Target, a DUF2789 domain-containing protein from Pseudomonadota: MFTEQPTMNSLFSQLGLGSSDEEIAEFFETHRGLNKSQHLHEAPYWNESQAAFLKDAIVEDAAWAEVIDQLNVELHE

Starting antibody Fv: VH: QITLKESGPTLVKPTQTLTLTCTVSGFSLTDYDVHWIRQPPGKALEWLGVILRNSKKYYNAAFMSRLTITKDNSKNQVVLTMNNMDPVDTATYYCARLDIELVGFDYWGQGTLVTVSS VL: DIQMTQSPSSLSASVGDRVTITCKASQDSYYFIAWYQQKPGKAPKLLIYDISKRHTGVPDRFSGSGYGTDFTFTISSLQPEDIATYFCQQLYGGRLTFGQGTKLEIK

A model of the two together, with the target as the first chain:
Amino acid sequence: MFTEQPTMNSLFSQLGLGSSDEEIAEFFETHRGLNKSQHLHEAPYWNESQAAFLKDAIVEDAAWAEVIDQLNVELHE
Amino acid sequence: QITLKESGPTLVKPTQTLTLTCTVSGFSLTDYDVHWIRQPPGKALEWLGVILRNSKKYYNAAFMSRLTITKDNSKNQVVLTMNNMDPVDTATYYCARLDIELVGFDYWGQGTLVTVSS
Amino acid sequence: DIQMTQSPSSLSASVGDRVTITCKASQDSYYFIAWYQQKPGKAPKLLIYDISKRHTGVPDRFSGSGYGTDFTFTISSLQPEDIATYFCQQLYGGRLTFGQGTKLEIK
């Protein structure tokens, strides 16, 4: 039941990416430094489907809000 | 031509339930989110809630205990139900569509004033 | 919840003046910001979306800017038809908030 809640791991799984804690940490190490003026979904390393999912989540899906906040912090570092 | 139009009662007594219907034309409810927003006379806009194109719903926490939004995609209708109305709920009620590409309300209904009084 | 504090609450200016309205968010984030014009008895009309982009048909005297917590809406040369109330609106993380509005009048 609680394993279905939005988490960073489930977000990465939804994006079709490696979703273990180690894989996520490696992703952040590789991709942090996104320009402060860019929205999260505008980063160049997303494919079209990933960018669309992220934009929809940011704009429409309050359930992802906390995870999106954390992702913004990590990638804009 | 894209339009939204609110319809329903303009006078409601305290404790009664308000039901408003937003009828849309020129776009599909499977492609756009529709929001309900109200404006008390002379006051700011207040967001009430949304029904998404995929039919998920989100409500403003201040109203979620008495608010329901539903839709019928084939009838082009979005319905707001608000229980236990009070005189402070007197407002003009709007439906508006969100364009996700813009991230903005590009089309609004004309609004309907609902007065709540004894 | 995110609060959008809009200032000033009212403003009186002459035709041809530069008009500036600000909105300040209660928390720093990566907001989508829109600005609306509302004339008496009418629904709001979208002018600016995504902080600085003009909606179709909006004259270029209207502009927007900002990031973080501080957002600005500008009319570069006020026209008589610009008499209205102006609202900012933020959206981020599924949360949507309007500023309280700025009533603009001509002297």

The site centres on the target's largely helical Lys55 to Ala62 stretch, where hydrophobic Ile58 and Val59 sit among acidic Asp56, Glu60 and Asp61. VH faces those acids, while VL covers the hydrophobic pair and reaches His39, His41, Asp69 and Asn72. Binder residues always carry VH or VL below, and all others are the target's. Numbering is sequential along each chain.

Every structure here is modelled, and every verdict on binding is a prediction from that model, not a measurement.

## Round 1: VL position 32

VL p.Phe32Tyr, in CDR-L1, is predicted to be tolerated, leaving the starting design as the baseline. The ring still lies against His39, Ile58 and Val59, and its contact with His41 becomes a hydrogen bond. The added hydroxyl seems to bring no net gain.

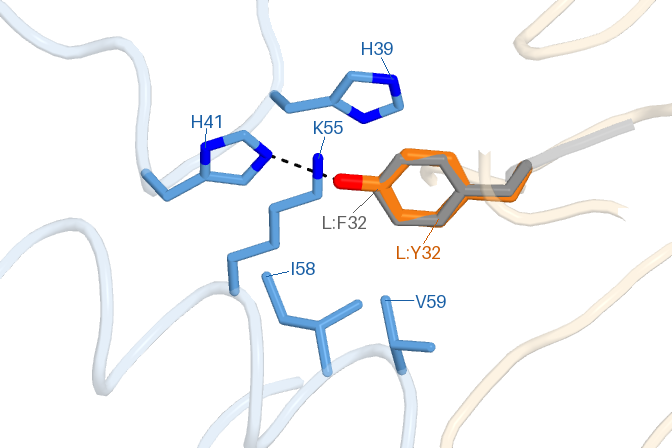
VL p.Phe32Tyr, with the old side chain gray, the new one orange, and target His39, His41, Ile58 and Val59 blue. Only one of the repeated predictions is pictured each time, with dashes for its possible hydrogen bonds; the description keeps to bonds found in a majority of the models.

## Round 2: VL position 93

VL p.Gly93His, in CDR-L3, leaves predicted binding about the same and is not kept. Histidine preserves the backbone hydrogen bond with Ile58, adds bonds to the backbone of Ala57 and Asp61, and rests against Ala62, Ala65 and Ile68. More contact does not automatically make a better design.

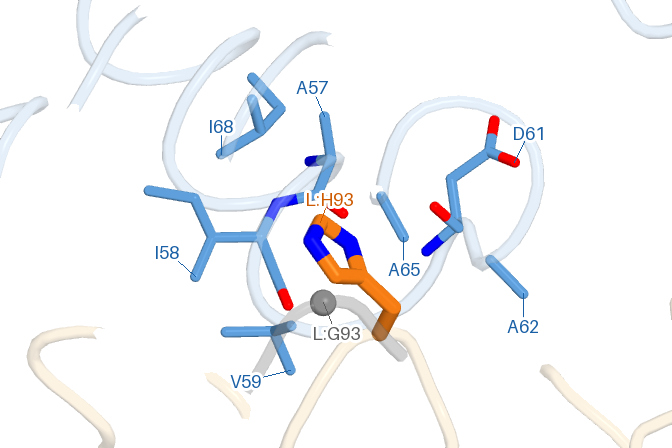
VL p.Gly93His with target Ala57, Ile58, Asp61, Ala62, Ala65 and Ile68.

## Round 3: VL position 32

With VL p.Phe32Val, the design is less likely to bind, by the model, so phenylalanine stays. Its ring spans His39, His41, Ile58 and Val59, whereas valine only grazes Val59. Since tyrosine is tolerated, this position probably needs the reach and flat face of an aromatic ring.

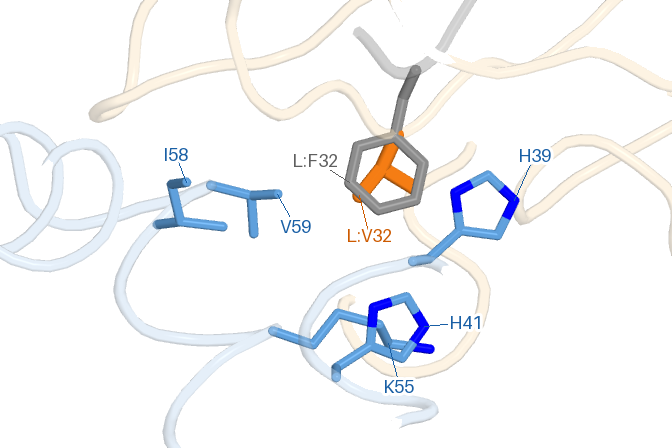
VL p.Phe32Val with target His39, His41, Ile58 and Val59.

## Round 4: VL position 92

VL p.Tyr92His, in CDR-L3, is predicted to be advantageous and becomes the baseline. Histidine keeps the Ile58 contact and the hydrogen bond to Asp69, gives up Ile68 and Asn72, and meets Ala65. A smaller polar ring may fit better beside this helix. VH Tyr58 also shifts its hydrogen bonding from Asp61 to the backbone of Glu60 and Ala62, so the benefit may not be entirely local.

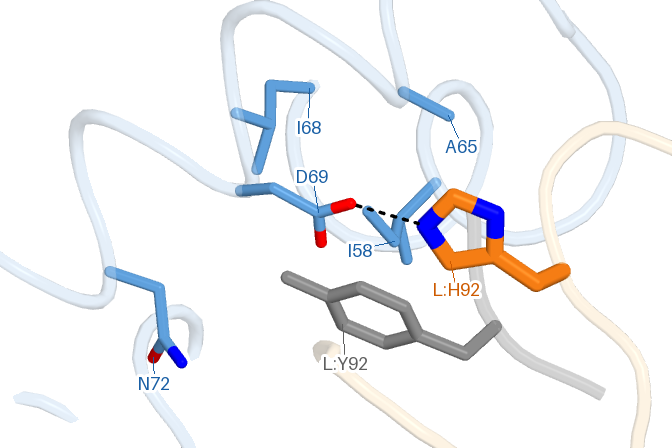
VL p.Tyr92His with target Ile58, Ala65, Ile68, Asp69 and Asn72.

## Round 5: VL position 95

The predicted effect of VL p.Arg95Lys is neutral, and the baseline stands. This CDR-L3 arginine only brushes Ala62, and lysine makes no lasting target contact, so there is apparently little to lose.

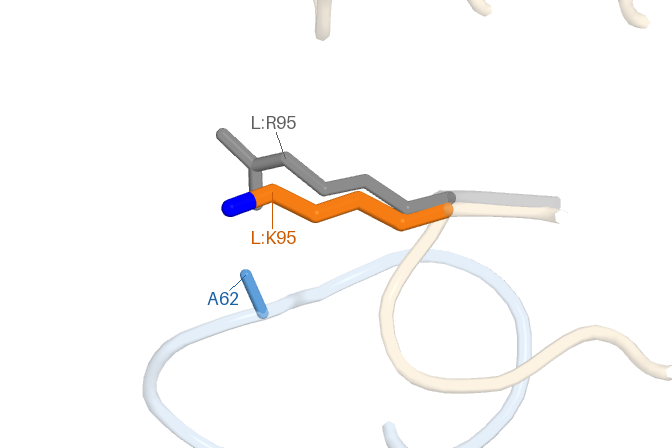
VL p.Arg95Lys near target Ala62.

## Round 6: VL position 93

VL p.Gly93Met is predicted to be severely damaging and is dropped. In the current baseline, glycine bonds backbone to backbone with Ile58 and Ala62. Methionine loses the Ala62 bond and presses against Ile58, Ala65 and Ile68, while VL Ser29 loses its hydrogen bond to Asp69.

Bulk alone is a poor explanation, because histidine is tolerated here in the starting design. Perhaps histidine pays for its size with side-chain hydrogen bonds that methionine cannot supply.

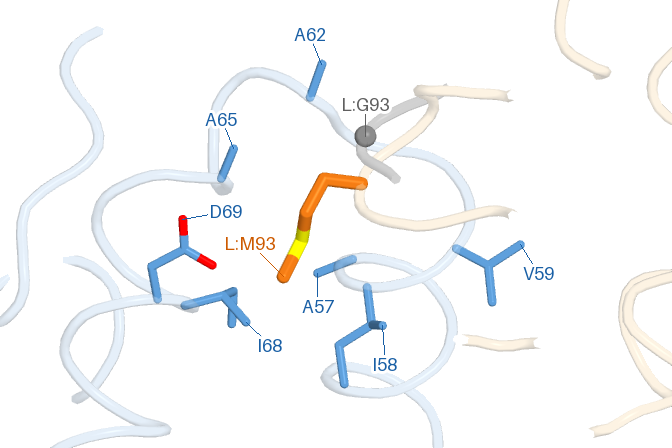
VL p.Gly93Met with target Ile58, Ala62, Ala65 and Ile68.

## Round 7: VL position 30

After VL p.Tyr30Arg, in CDR-L1, the design is about as likely to bind, by the model, and tyrosine is retained. In this baseline it contacts His39, Leu40, His41, Ile58, Ile68, Asp69 and Asn72. Arginine has just a backbone hydrogen bond to His39 and a contact with His76. The contacts do not explain why losing so much costs so little.

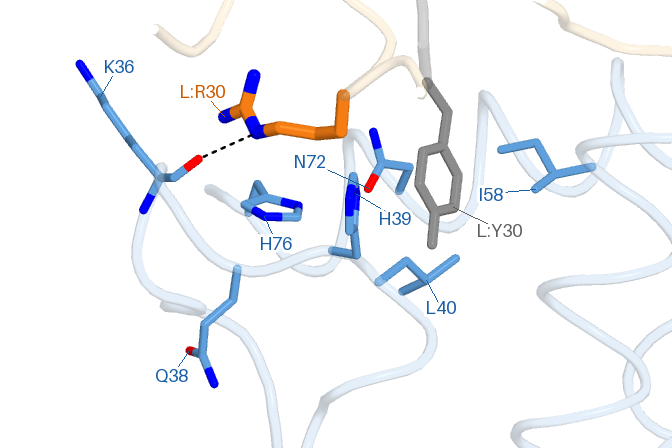
VL p.Tyr30Arg with target His39, Leu40, Ile58, Asn72 and His76.

## Round 8: VH position 33

For VH p.Asp33Tyr, in CDR-H1, the predicted effect is negative, and the swap is discarded. Locally it looks attractive: aspartate sits near the like-charged Glu60, whereas tyrosine lies against it and forms a hydrogen bond. However, VL His92 loses Ile58 and VL Gly93 loses its backbone bond with Ala62, suggesting that the larger ring disturbs the seating of CDR-L3.

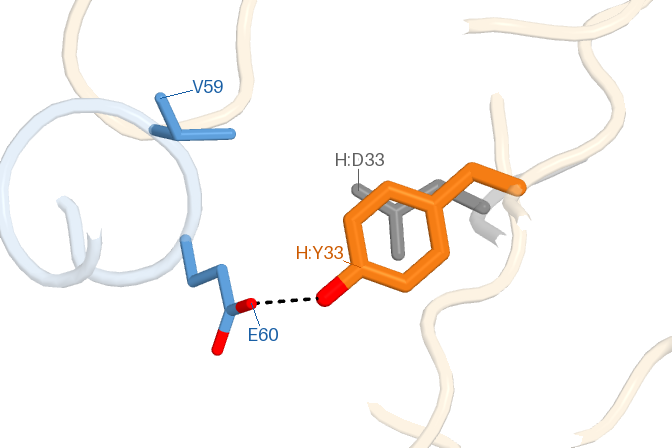
VH p.Asp33Tyr with target Val59 and Glu60.

## Round 9: VH position 101

VH p.Glu101Lys, in CDR-H3, is predicted to be tolerated but is not carried forward. Either residue makes a backbone hydrogen bond to Lys55, which may be why reversing the charge matters little. Neighbouring VH Ile100 loses its own bond to Lys55 without evident cost.

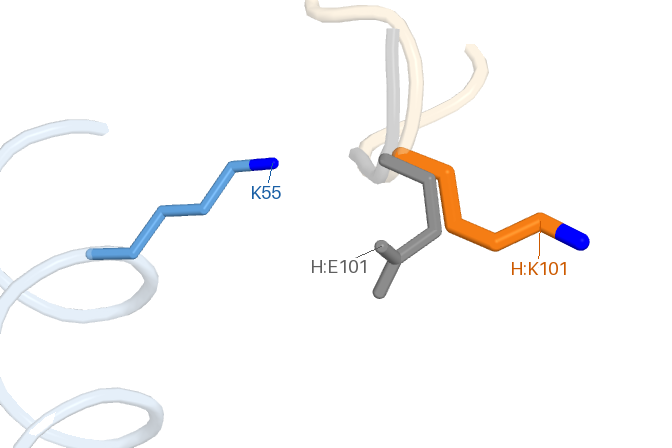
VH p.Glu101Lys beside target Lys55.

## Round 10: VL position 94

VL p.Gly94Met, in CDR-L3, makes the design less likely to bind, by the model, so glycine remains. The backbone bond with Val59 survives, and the new side chain touches Val59 and Glu60. Meanwhile Asp56 loses its salt bridge with VH Arg53 and its contact with VH Ile100. Filling this space may nudge VH out of position.

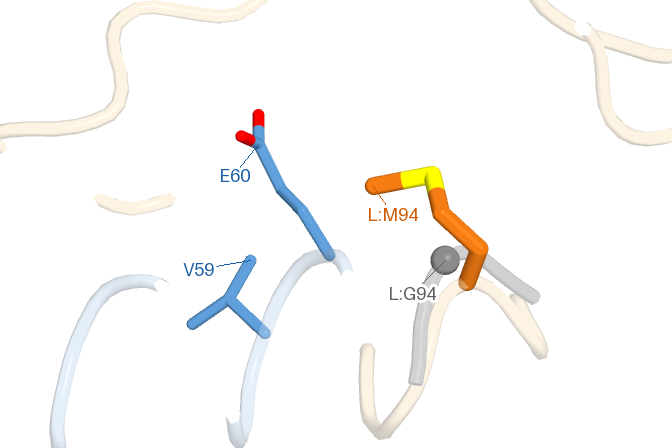
VL p.Gly94Met with target Val59 and Glu60.

## Round 11: VH position 52

VH p.Leu52Arg, in CDR-H2, is predicted to be damaging and is set aside. Arginine keeps leucine's contact with Glu60 and adds a salt bridge to it. Yet adjacent VH Arg53 loses its bridge to Asp56, and VH Ile100 lets go of Lys55 and Asp56. The new charge pair seems to cost more than it brings.

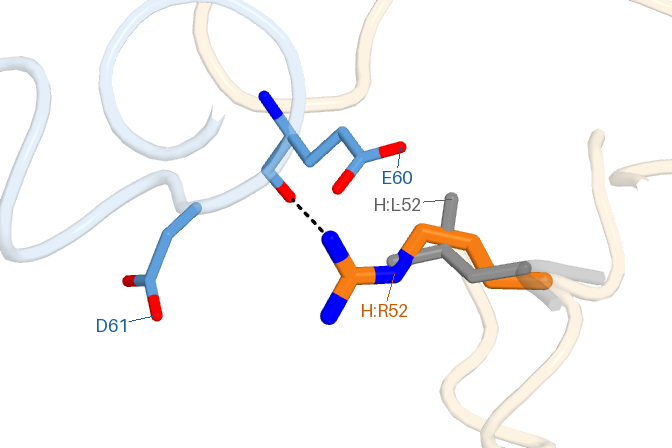
VH p.Leu52Arg with target Glu60 and Asp61.

## Round 12: VL position 31

Predicted binding is essentially unchanged by VL p.Tyr31Asn, in CDR-L1, and the baseline holds. Both residues merely skim His39, consistent with a side chain that contributes little directly.

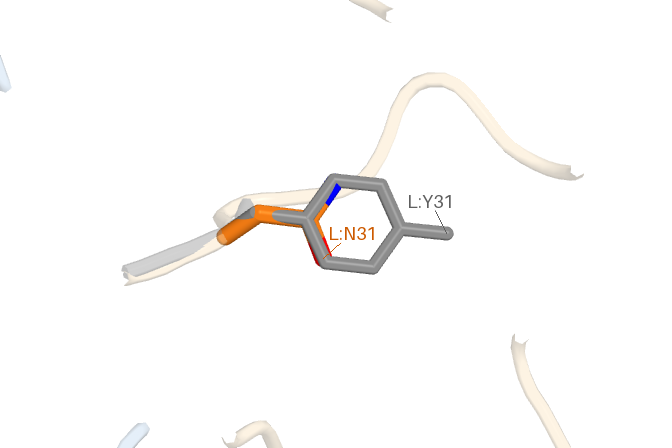
VL p.Tyr31Asn, with no target residue near enough to draw.

## Round 13: VH position 52

The predicted effect of VH p.Leu52Gln is positive, and it joins VL His92 in the baseline. Like leucine, glutamine rests against Glu60, but it also hydrogen bonds to that residue's backbone. VL Gly93 gains a backbone bond with Val59, although some contacts go, including that of VL Phe32 with Ile58. Unlike arginine, the neutral amide leaves the bridge from VH Arg53 to Asp56 intact, which may explain their different outcomes.

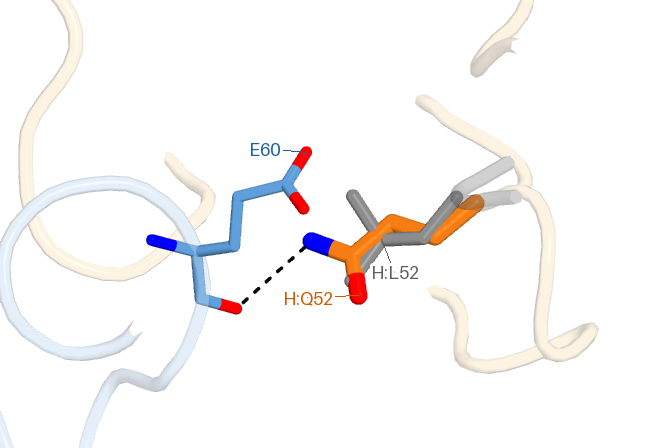
VH p.Leu52Gln beside target Glu60.

## Round 14: VH position 56

VH p.Lys56Arg, in CDR-H2, is predicted to be tolerated, and lysine stays. Both form a salt bridge with Asp61, with arginine also lying against it. The positive charge is probably the useful part.

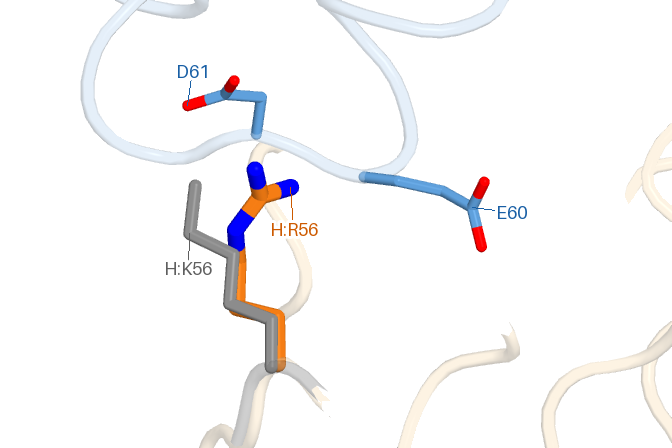
VH p.Lys56Arg with target Glu60 and Asp61.

## Round 15: VL position 31

With VL p.Tyr31Gly, the design is more likely to bind, by the model, and the swap is kept. Contact with His39 stays marginal. Next door, VL Tyr30 leaves His39 and Leu40 and meets Val73, while VL Ser29 loses its bond to Asp69. Since asparagine gives no gain, glycine's backbone freedom may matter more than removal of the ring, though direct contacts do not settle this.

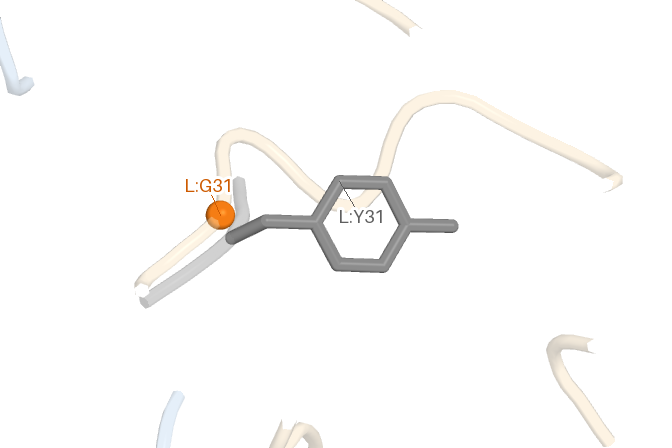
VL p.Tyr31Gly, with no target residue close enough to show.

## The resulting design

The best design combines VH p.Leu52Gln, VL p.Tyr31Gly and VL p.Tyr92His. By the model, it is far more likely to bind than the start, and its interface is predicted with confidence.

Final Fv: VH: QITLKESGPTLVKPTQTLTLTCTVSGFSLTDYDVHWIRQPPGKALEWLGVIQRNSKKYYNAAFMSRLTITKDNSKNQVVLTMNNMDPVDTATYYCARLDIELVGFDYWGQGTLVTVSS VL: DIQMTQSPSSLSASVGDRVTITCKASQDSYGFIAWYQQKPGKAPKLLIYDISKRHTGVPDRFSGSGYGTDFTFTISSLQPEDIATYFCQQLHGGRLTFGQGTKLEIK

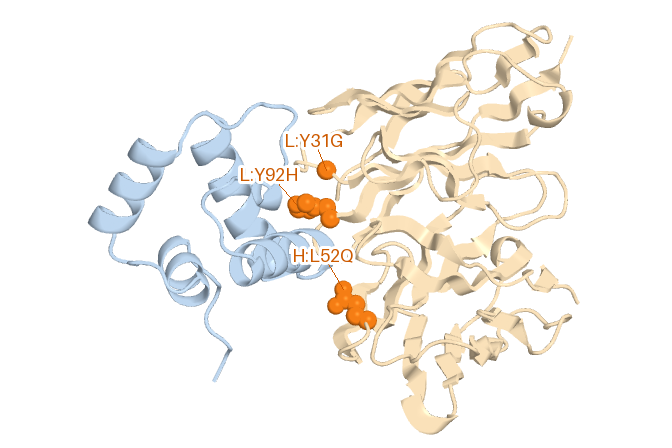
The final complex, with the target pale blue, the binder pale orange and the changed side chains as orange spheres.

## What this target wants

The predictions favor a close fit around Ile58 and Val59: an aromatic ring at VL 32, hydrophobic VL Leu91 and VH Val103, and backbone hydrogen bonds from VL Gly93 and VL Gly94. They prefer histidine at VL 92, bonded to Asp69, and glycine at VL 31. Along the acidic patch, they favor neutral glutamine at VH 52, with VH Arg53 pairing with Asp56 and Glu60, and lysine or arginine at VH 56 pairing with Asp61.

They disfavor valine at VL 32, methionine at VL 94 and especially VL 93, tyrosine at VH 33 and arginine at VH 52. Most of these add a local contact while breaking others, so check that a swap preserves the CDR-L3 backbone bonds and the salt bridge to Asp56.